Antibody Fv design against a Leclercia DUF6950 domain-containing protein

Target sequence: MRNNIIKIHNIAQECISTEFLLGQNDCNILVLKIIDQLCGTAYTDLAMGKYKTIKAGQKLFTKHELGSLADICKKHGVQVDQPVFGDIMVNGIHGSVVLDGKYIALNADSTGFNLAVLPWLHDWTFYRITPDAGTAGGE

Starting Fv, with VH and VL each numbered sequentially: VH: DVQLQESGPSLVKPSQTLSLTCSVTGDSITRVQNSWIRKFPGNRLEYMGYVAFYGSVSYNPSLKSRISITRDTSKNQYYLDLNSVTTEDTATYYCANGISSYWGQGTLVTVSA VL: DIVLTQSPATLSVTPGNSVSLSCRASQSVNRNLHWYQQKSHESPRLLIKFASTLHSGIPSRFSGSGSGTDFTLSINSVETEDFGMYFCQQSNSKHKTFGGGTKLEIK

Here is the predicted structure of the unmutated complex.
Amino acid sequence: MRNNIIKIHNIAQECISTEFLLGQNDCNILVLKIIDQLCGTAYTDLAMGKYKTIKAGQKLFTKHELGSLADICKKHGVQVDQPVFGDIMVNGIHGSVVLDGKYIALNADSTGFNLAVLPWLHDWTFYRITPDAGTAGGE
Amino acid sequence: DVQLQESGPSLVKPSQTLSLTCSVTGDSITRVQNSWIRKFPGNRLEYMGYVAFYGSVSYNPSLKSRISITRDTSKNQYYLDLNSVTTEDTATYYCANGISSYWGQGTLVTVSA
Amino acid sequence: DIVLTQSPATLSVTPGNSVSLSCRASQSVNRNLHWYQQKSHESPRLLIKFASTLHSGIPSRFSGSGSGTDFTLSINSVETEDFGMYFCQQSNSKHKTFGGGTKLEIK
Repeated sequence: MRNNIIKIHNIAQECISTEFLLGQNDCNILVLKIIDQLCGTAYTDLAMGKYKTIKAGQKLFTKHELGSLADICKKHGVQVDQPVFGDIMVNGIHGSVVLDGKYIALNADSTGFNLAVLPWLHDWTFYRITPDAGTAGGE
Repeated sequence: DVQLQESGPSLVKPSQTLSLTCSVTGDSITRVQNSWIRKFPGNRLEYMGYVAFYGSVSYNPSLKSRISITRDTSKNQYYLDLNSVTTEDTATYYCANGISSYWGQGTLVTVSA
Repeated sequence: DIVLTQSPATLSVTPGNSVSLSCRASQSVNRNLHWYQQKSHESPRLLIKFASTLHSGIPSRFSGSGSGTDFTLSINSVETEDFGMYFCQQSNSKHKTFGGGTKLEIK
């Protein structure tokens, strides 16, 4: 749990410090890194560096039976009404992670990411990821 | 190893259209934003506009009526068209990608009769 | 337009000394502020991105700080290859703007 908090912060810091680059530093890669960290999966191995267009990314996700970001989140977690740190948030093809009252938002010119105040808009759905092979029940 | 290269005429007559090509090697132009920037005599830089990774454009408001930026993803090229040029459009024109992380070498375009 | 004011316009320095260059924005640009170096007859080179992140391949003697409206580029122990023009640029809006530049010169 505490190690995952530090790792999520590190993933977020890397994202906001790196230029947008489709297939390397985009909202898909951000979400997949978080899921891999929480669940011990290897989705980034399937996706990182493997697509250069939005269409190619969608085809790649279909090829590997990943579906949408929402589908991956439903496979590894549950929808929640009250987001907390580390929850994944989805709006169509857009994805991000909940931090301490903030989230990672694409810049207005789409060249990078910033921390923004967490929106309370209906258009976002929040998912709490449950570990599957790692720290589940470490309680 | 992203490399950008501007090409086009070095001399354009007033009222004509300035047309430039940026050829990109080393990565696809669909992965990042691609932009045009110019440097006037006297070391002033002006951001002219960009085409986003998903294909939409944004232009400097002062140029909006005269500027067009397009791309051809199959050639990995993007283009600047600047209409109705005047001598005040004389500048070195650069293409750049990302947050302007990589720049072409620049091409001087002179507008004169 | 977001106006970026760079100061001083010219900065004379003896190699080995350290300097700081200022960029002030007319309104908050968050951390969307980038620094470029341009030497004579060369294209601009990105030094610092997102206010404080050193771009790949740039020497560690360069650093950036600030957020919002006030930003600083620092060069620790200036080397002879560092002389030239320095520009800041904001990408907080779709209408991106540059500062007027600071000339770093020997002496």

None of these antibodies was made or assayed, and all structures and effects on binding are predictions.

1. The first mutant was VL Lys94Ile, in CDR-L3, where the lysine rested against target Ala108. On this prediction, the change would weaken binding, so the starting design remained the parent. The mutant could not be placed reliably on the target. Isoleucine is uncharged and branched, and may have fitted this loop less well than a flexible lysine.

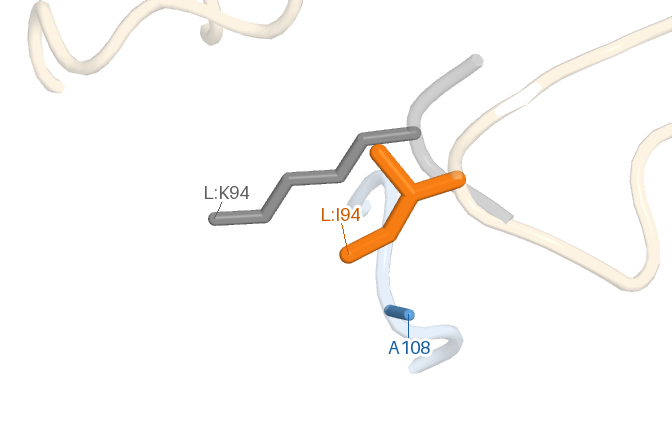
VL Lys94Ile beside target Ala108, with the old side chain gray, the new one orange and target residues blue, as in all close-ups. Each close-up shows one of several predicted models, with close polar atoms joined by dashes; the text counts only contacts that most of the models share.

2. VH Arg31Lys altered a CDR-H1 residue that lay against target Leu21 and Lys52 and hydrogen-bonded to the Leu22 backbone through both its main chain and its side chain. The predicted result was a setback, and the change was dropped. No dependable pose emerged. Since lysine kept the positive charge, the reach and hydrogen-bonding geometry of the guanidinium group probably mattered.

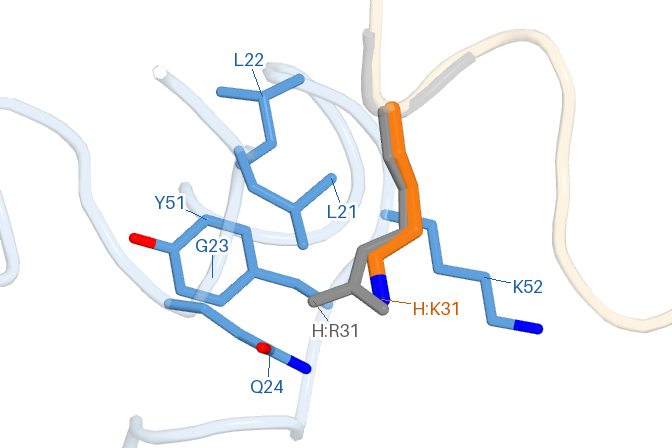
VH Arg31Lys with target Leu21, Leu22, Gly23, Gln24, Tyr51 and Lys52.

3. VH Tyr50Gln replaced a CDR-H2 ring that packed against target Asp109. Relative to the parent, it weakened the predicted association and was not kept. Its position on the target was uncertain, but glutamine plausibly lacked the broad, rigid face that tyrosine offered this loop.

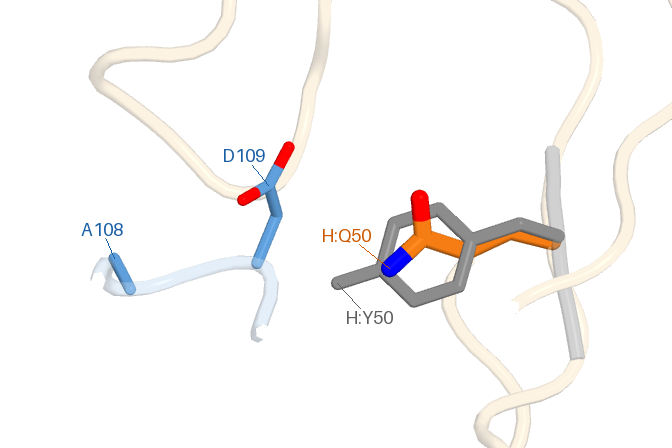
VH Tyr50Gln laid onto the parent's pose, with target Ala108 and Asp109.

4. VH Ser28Lys/Arg31Pro changed a serine that touched target Lys52, along with the arginine bonded to target Leu22. The computed consequence for complex formation was a loss, and both changes were discarded. The model settled on no clear pose. Proline could not supply arginine's side-chain hydrogen bond, and the new lysine may have repelled target Lys52, though the two effects could not be separated.

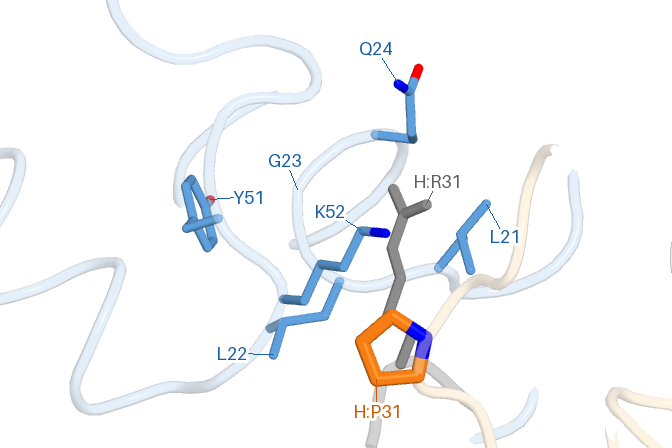
VH Arg31Pro laid onto the parent's pose, with target Leu21 to Gln24, Tyr51 and Lys52.

5. VH Arg31Ile/Tyr50Lys replaced the arginine at target Leu21, Leu22 and Lys52 and the tyrosine at target Asp109. By this prediction, binding would be weaker, so the parent stood. The new contacts could not be established. Lysine might in principle have paired with Asp109, but any such benefit apparently fell short of replacing the ring and arginine's hydrogen bonding together.

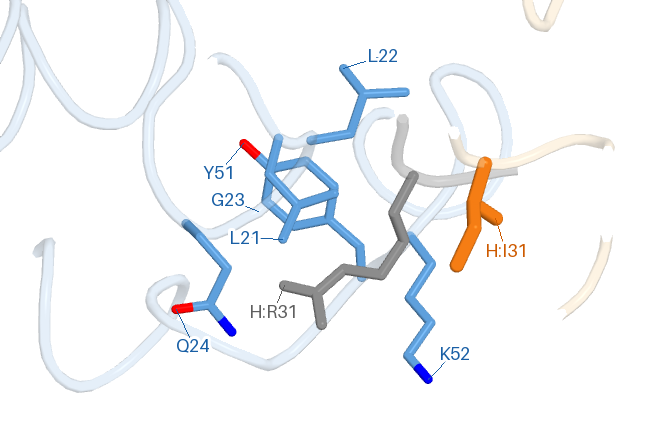
VH Arg31Ile with target Leu21 to Gln24, Tyr51 and Lys52.

6. VL Arg31Asn changed a CDR-L1 arginine that had no consistent contact with the target. The predicted outcome was a large improvement, and this mutant became the parent. VL Asn31 hydrogen-bonded to target Asn114, a strand residue already held by VL Asn32. A short amide, able to both donate and accept hydrogen bonds, probably suited this partner better than a long, mobile cation. The gain came even though the salt bridge between framework VL Lys49 and target Glu19 disappeared.

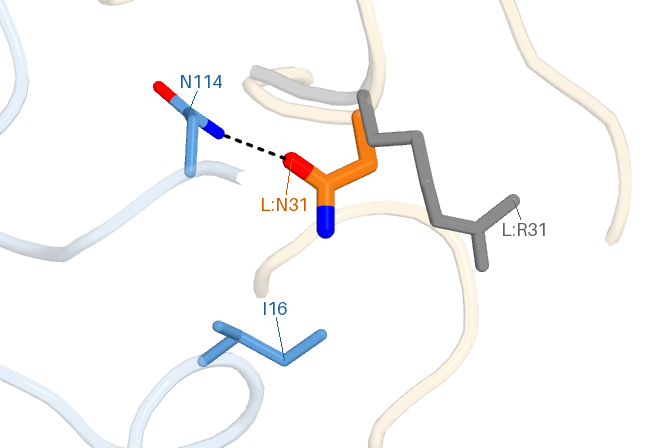
VL Arg31Asn with target Ile16 and Asn114.

7. VL Asn30Gln/Thr53Val changed a CDR-L1 asparagine with no regular target contact and a CDR-L2 threonine that only grazed target Ser17. Compared with the parent, the pair strengthened the predicted association, and both changes were carried forward. VL Val53 packed against Ser17, in a target helix, while VL Gln30 brushed target Asn114 and Leu115. Exchanging threonine's hydroxyl for a methyl may have made a snugger contact that cost less to bury, but neither change was tried alone.

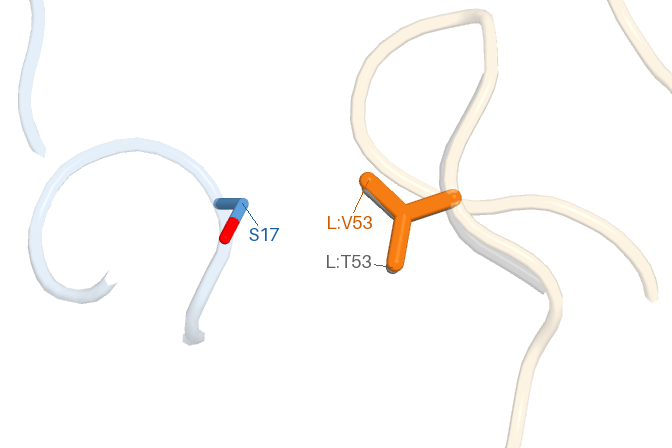
VL Thr53Val with target Ser17.

8. VH Val32Arg was combined with VL Asn32Asp. The valine had packed against target Leu21, and the asparagine had hydrogen-bonded to target Asn114. The modelled complex showed essentially no difference in binding, and the parent was retained. VH Arg32 kept the Leu21 contact and added a salt bridge to target Glu19. VL Asp32 hydrogen-bonded to target Asn107 and Asn114, but VL Asn31 lost its bond to Asn114. The gains and losses may have cancelled.

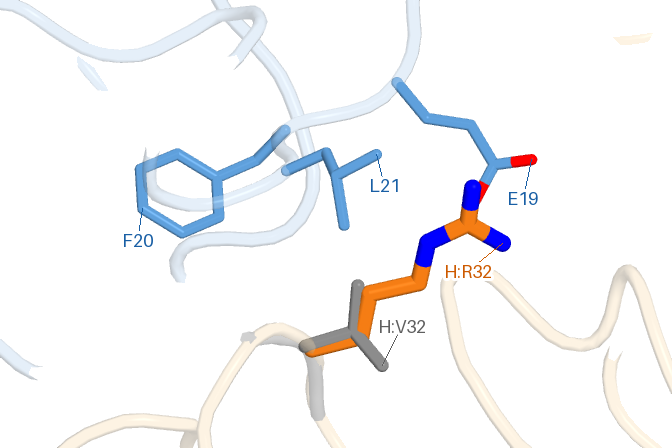
VH Val32Arg with target Glu19, Phe20 and Leu21.

9. VH Phe53Tyr added a hydroxyl to the CDR-H2 ring that nestled among target Phe20, Leu22, Ile54 and Ser110. On this prediction, binding would be about the same, so phenylalanine stayed. Tyrosine touched the same residues and formed no new hydrogen bond. The ring presumably did the work in this largely hydrophobic patch, with room to spare for the hydroxyl.

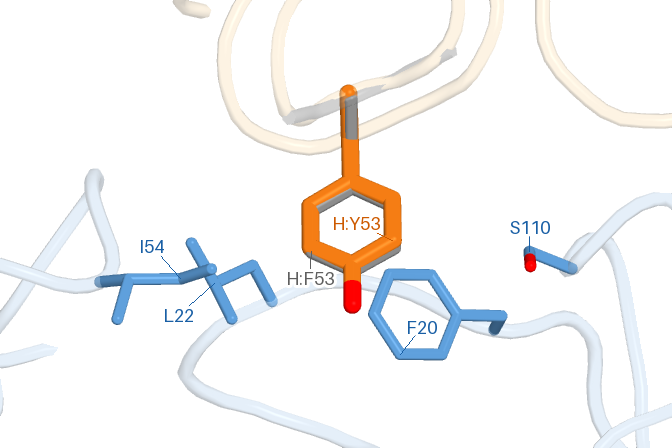
VH Phe53Tyr with target Phe20, Leu22, Ile54 and Ser110.

10. VH Ile99Val/VL Ser91Leu altered both third CDRs. The isoleucine packed against target Glu19 and Thr111 and hydrogen-bonded to Glu19 through its backbone, while the serine lightly touched target Asp109 and Thr111. The prediction was a large setback, and neither change was kept. No trustworthy pose was found. Valine may have left a gap, or leucine may have crowded the polar target loop, and the pair did not reveal which.

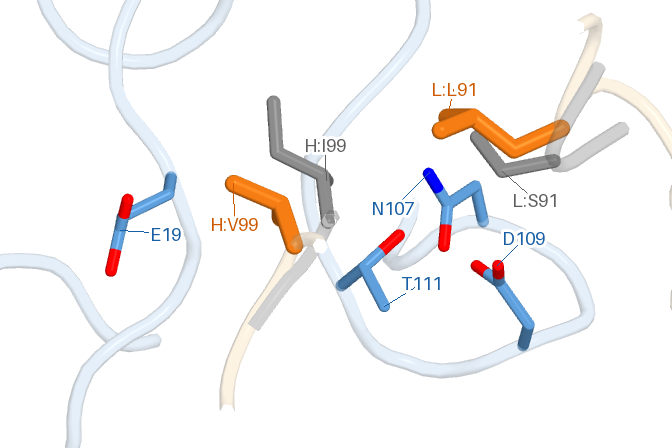
VH Ile99Val/VL Ser91Leu with target Glu19, Asn107, Asp109 and Thr111.

11. VH Val32Gln/Gly98Asp replaced the valine against target Leu21 and a CDR-H3 glycine that skimmed target Glu19 and Thr111. Relative to the parent, it greatly weakened the predicted association and was set aside. The mutant had no well-defined pose. Aspartate was the likelier cause, since it added bulk and a like charge near Glu19, and VH position 32 had accommodated a long polar residue in mutant 8. Neither change was isolated, however.

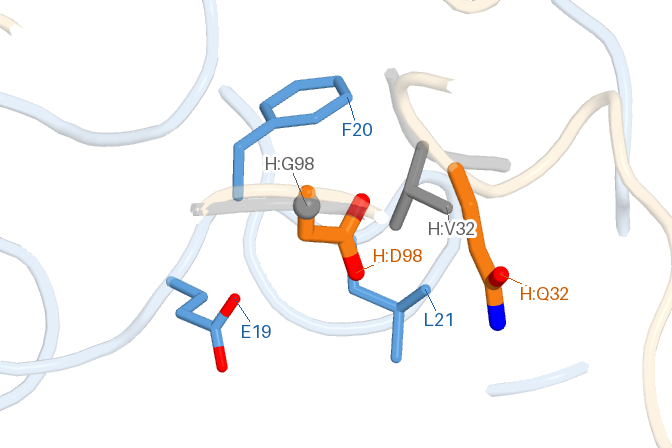
VH Val32Gln/Gly98Asp laid onto the parent's pose, with target Glu19, Phe20 and Leu21.

12. VL Lys96Arg changed a CDR-L3 lysine that both packed against target Asp109 and formed a salt bridge with it. The computed effect on complex formation was a loss, so lysine was retained. Arginine kept the salt bridge but gave up the packing, while VL Lys94 regained its contact with target Ala108. The wider guanidinium group may have fitted less closely, suggesting that shape counted here as well as charge.

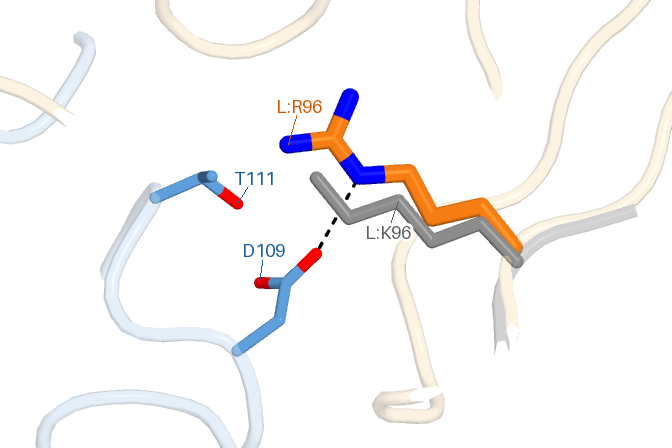
VL Lys96Arg with target Asp109 and Thr111.

13. VH Ile99Leu/VL Gln30Leu changed the isoleucine at target Glu19 and Thr111 and the glutamine that brushed target Asn114 and Leu115. By this prediction, binding would hardly differ, and the parent was kept. VH Leu99 preserved the packing but lost the backbone hydrogen bond to Glu19, while VL Lys49 recovered its salt bridge to that residue. VL Leu30 only grazed Asn114. An aliphatic side chain of equal size seemed adequate at VH 99, and VL 30 appeared peripheral, although offsetting effects remained possible.

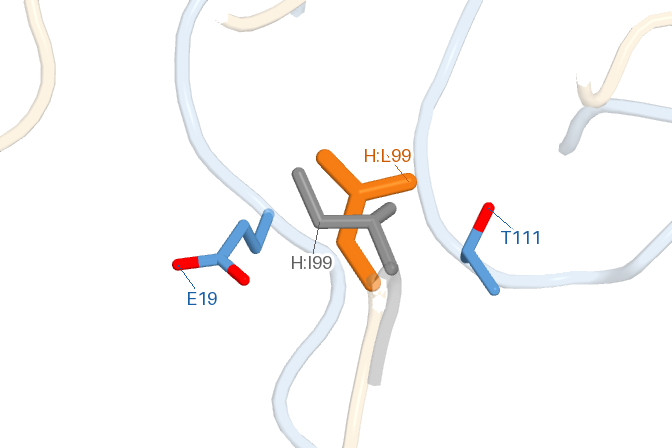
VH Ile99Leu with target Glu19 and Thr111.

14. VH Phe53Ser/VL Phe50Met replaced two aromatic rings. The VH ring sat among target Phe20, Leu22, Ile54 and Ser110, and the VL ring, in CDR-L2, covered target Ser17, Thr18, Glu19 and Gly112. The predicted result was a large setback, and both changes were dropped. The model could not place the mutant with confidence. Serine was probably too small and polar for the hydrophobic patch, and methionine lacked a flat face, but their shares of the loss were unknown.

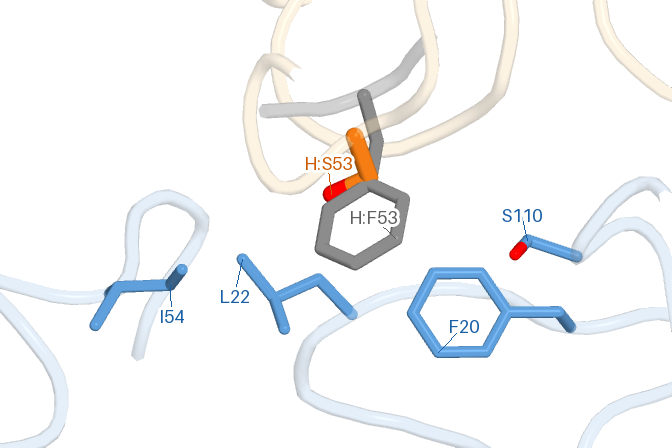
VH Phe53Ser with target Phe20, Leu22, Ile54 and Ser110.

15. VL Asn32Asp, this time alone, changed the asparagine that hydrogen-bonded to target Asn114. Compared with the parent, it sharply weakened the predicted association and was not adopted. No reliable pose remained. Aspartate removed a hydrogen-bond donor and added a negative charge facing a site that included target Glu19 and Asp109. The same change had been tolerated in mutant 8, which suggested that VH Val32Arg compensated there, perhaps through its salt bridge to Glu19.

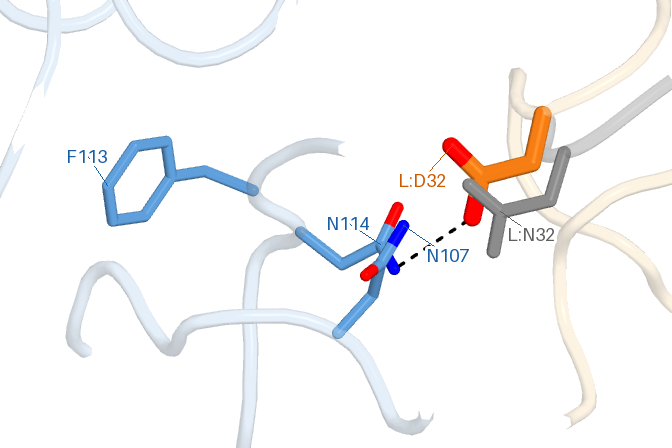
VL Asn32Asp with target Asn107, Phe113 and Asn114.

The best design was mutant 7, carrying VL Asn30Gln/Arg31Asn/Thr53Val with VH unchanged. It was predicted to bind far better than the starting design, although its modelled interface was only moderately certain.

Final Fv: VH: DVQLQESGPSLVKPSQTLSLTCSVTGDSITRVQNSWIRKFPGNRLEYMGYVAFYGSVSYNPSLKSRISITRDTSKNQYYLDLNSVTTEDTATYYCANGISSYWGQGTLVTVSA VL: DIVLTQSPATLSVTPGNSVSLSCRASQSVQNNLHWYQQKSHESPRLLIKFASVLHSGIPSRFSGSGSGTDFTLSINSVETEDFGMYFCQQSNSKHKTFGGGTKLEIK

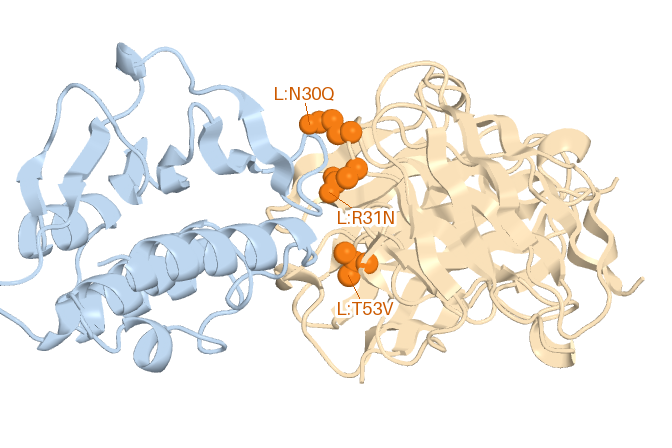
The final complex, with the target pale blue, the Fv pale orange and the side chains that differ from the start as orange spheres.

Overall, the predictions favored an Fv that gripped the target loops around Glu19 to Leu22, Lys52 to Ile54 and Asp109 to Gly112, and extended to Asn114. The clearest gain came from a short, neutral amide at VL 31, which joined VL Asn32 in bonding to target Asn114. Valine at VL 53, against target Ser17, was favored together with glutamine at VL 30.

The models also favored keeping arginine at VH 31 for the target Leu22 backbone, lysine at VL 94 near target Ala108, and both VL Lys96 and VH Tyr50 at target Asp109. The hydrophobic patch around target Phe20 accepted phenylalanine or tyrosine at VH 53, while VL Phe50 and isoleucine or leucine at VH 99 flanked target Glu19. VH Thr30, Gln33 and Ser101, never varied, hydrogen-bonded to the target Lys52 backbone, Asp109 backbone and Glu19, respectively.

The predictions argued against swapping lysine and arginine at VH 31 or VL 96, and against an uncompensated aspartate at VL 32. On the weaker evidence of paired changes, they also disfavored removing the rings at VH 53 and VL 50, shrinking VH 99 while enlarging VL 91, and placing an acid at VH 98 beside target Glu19.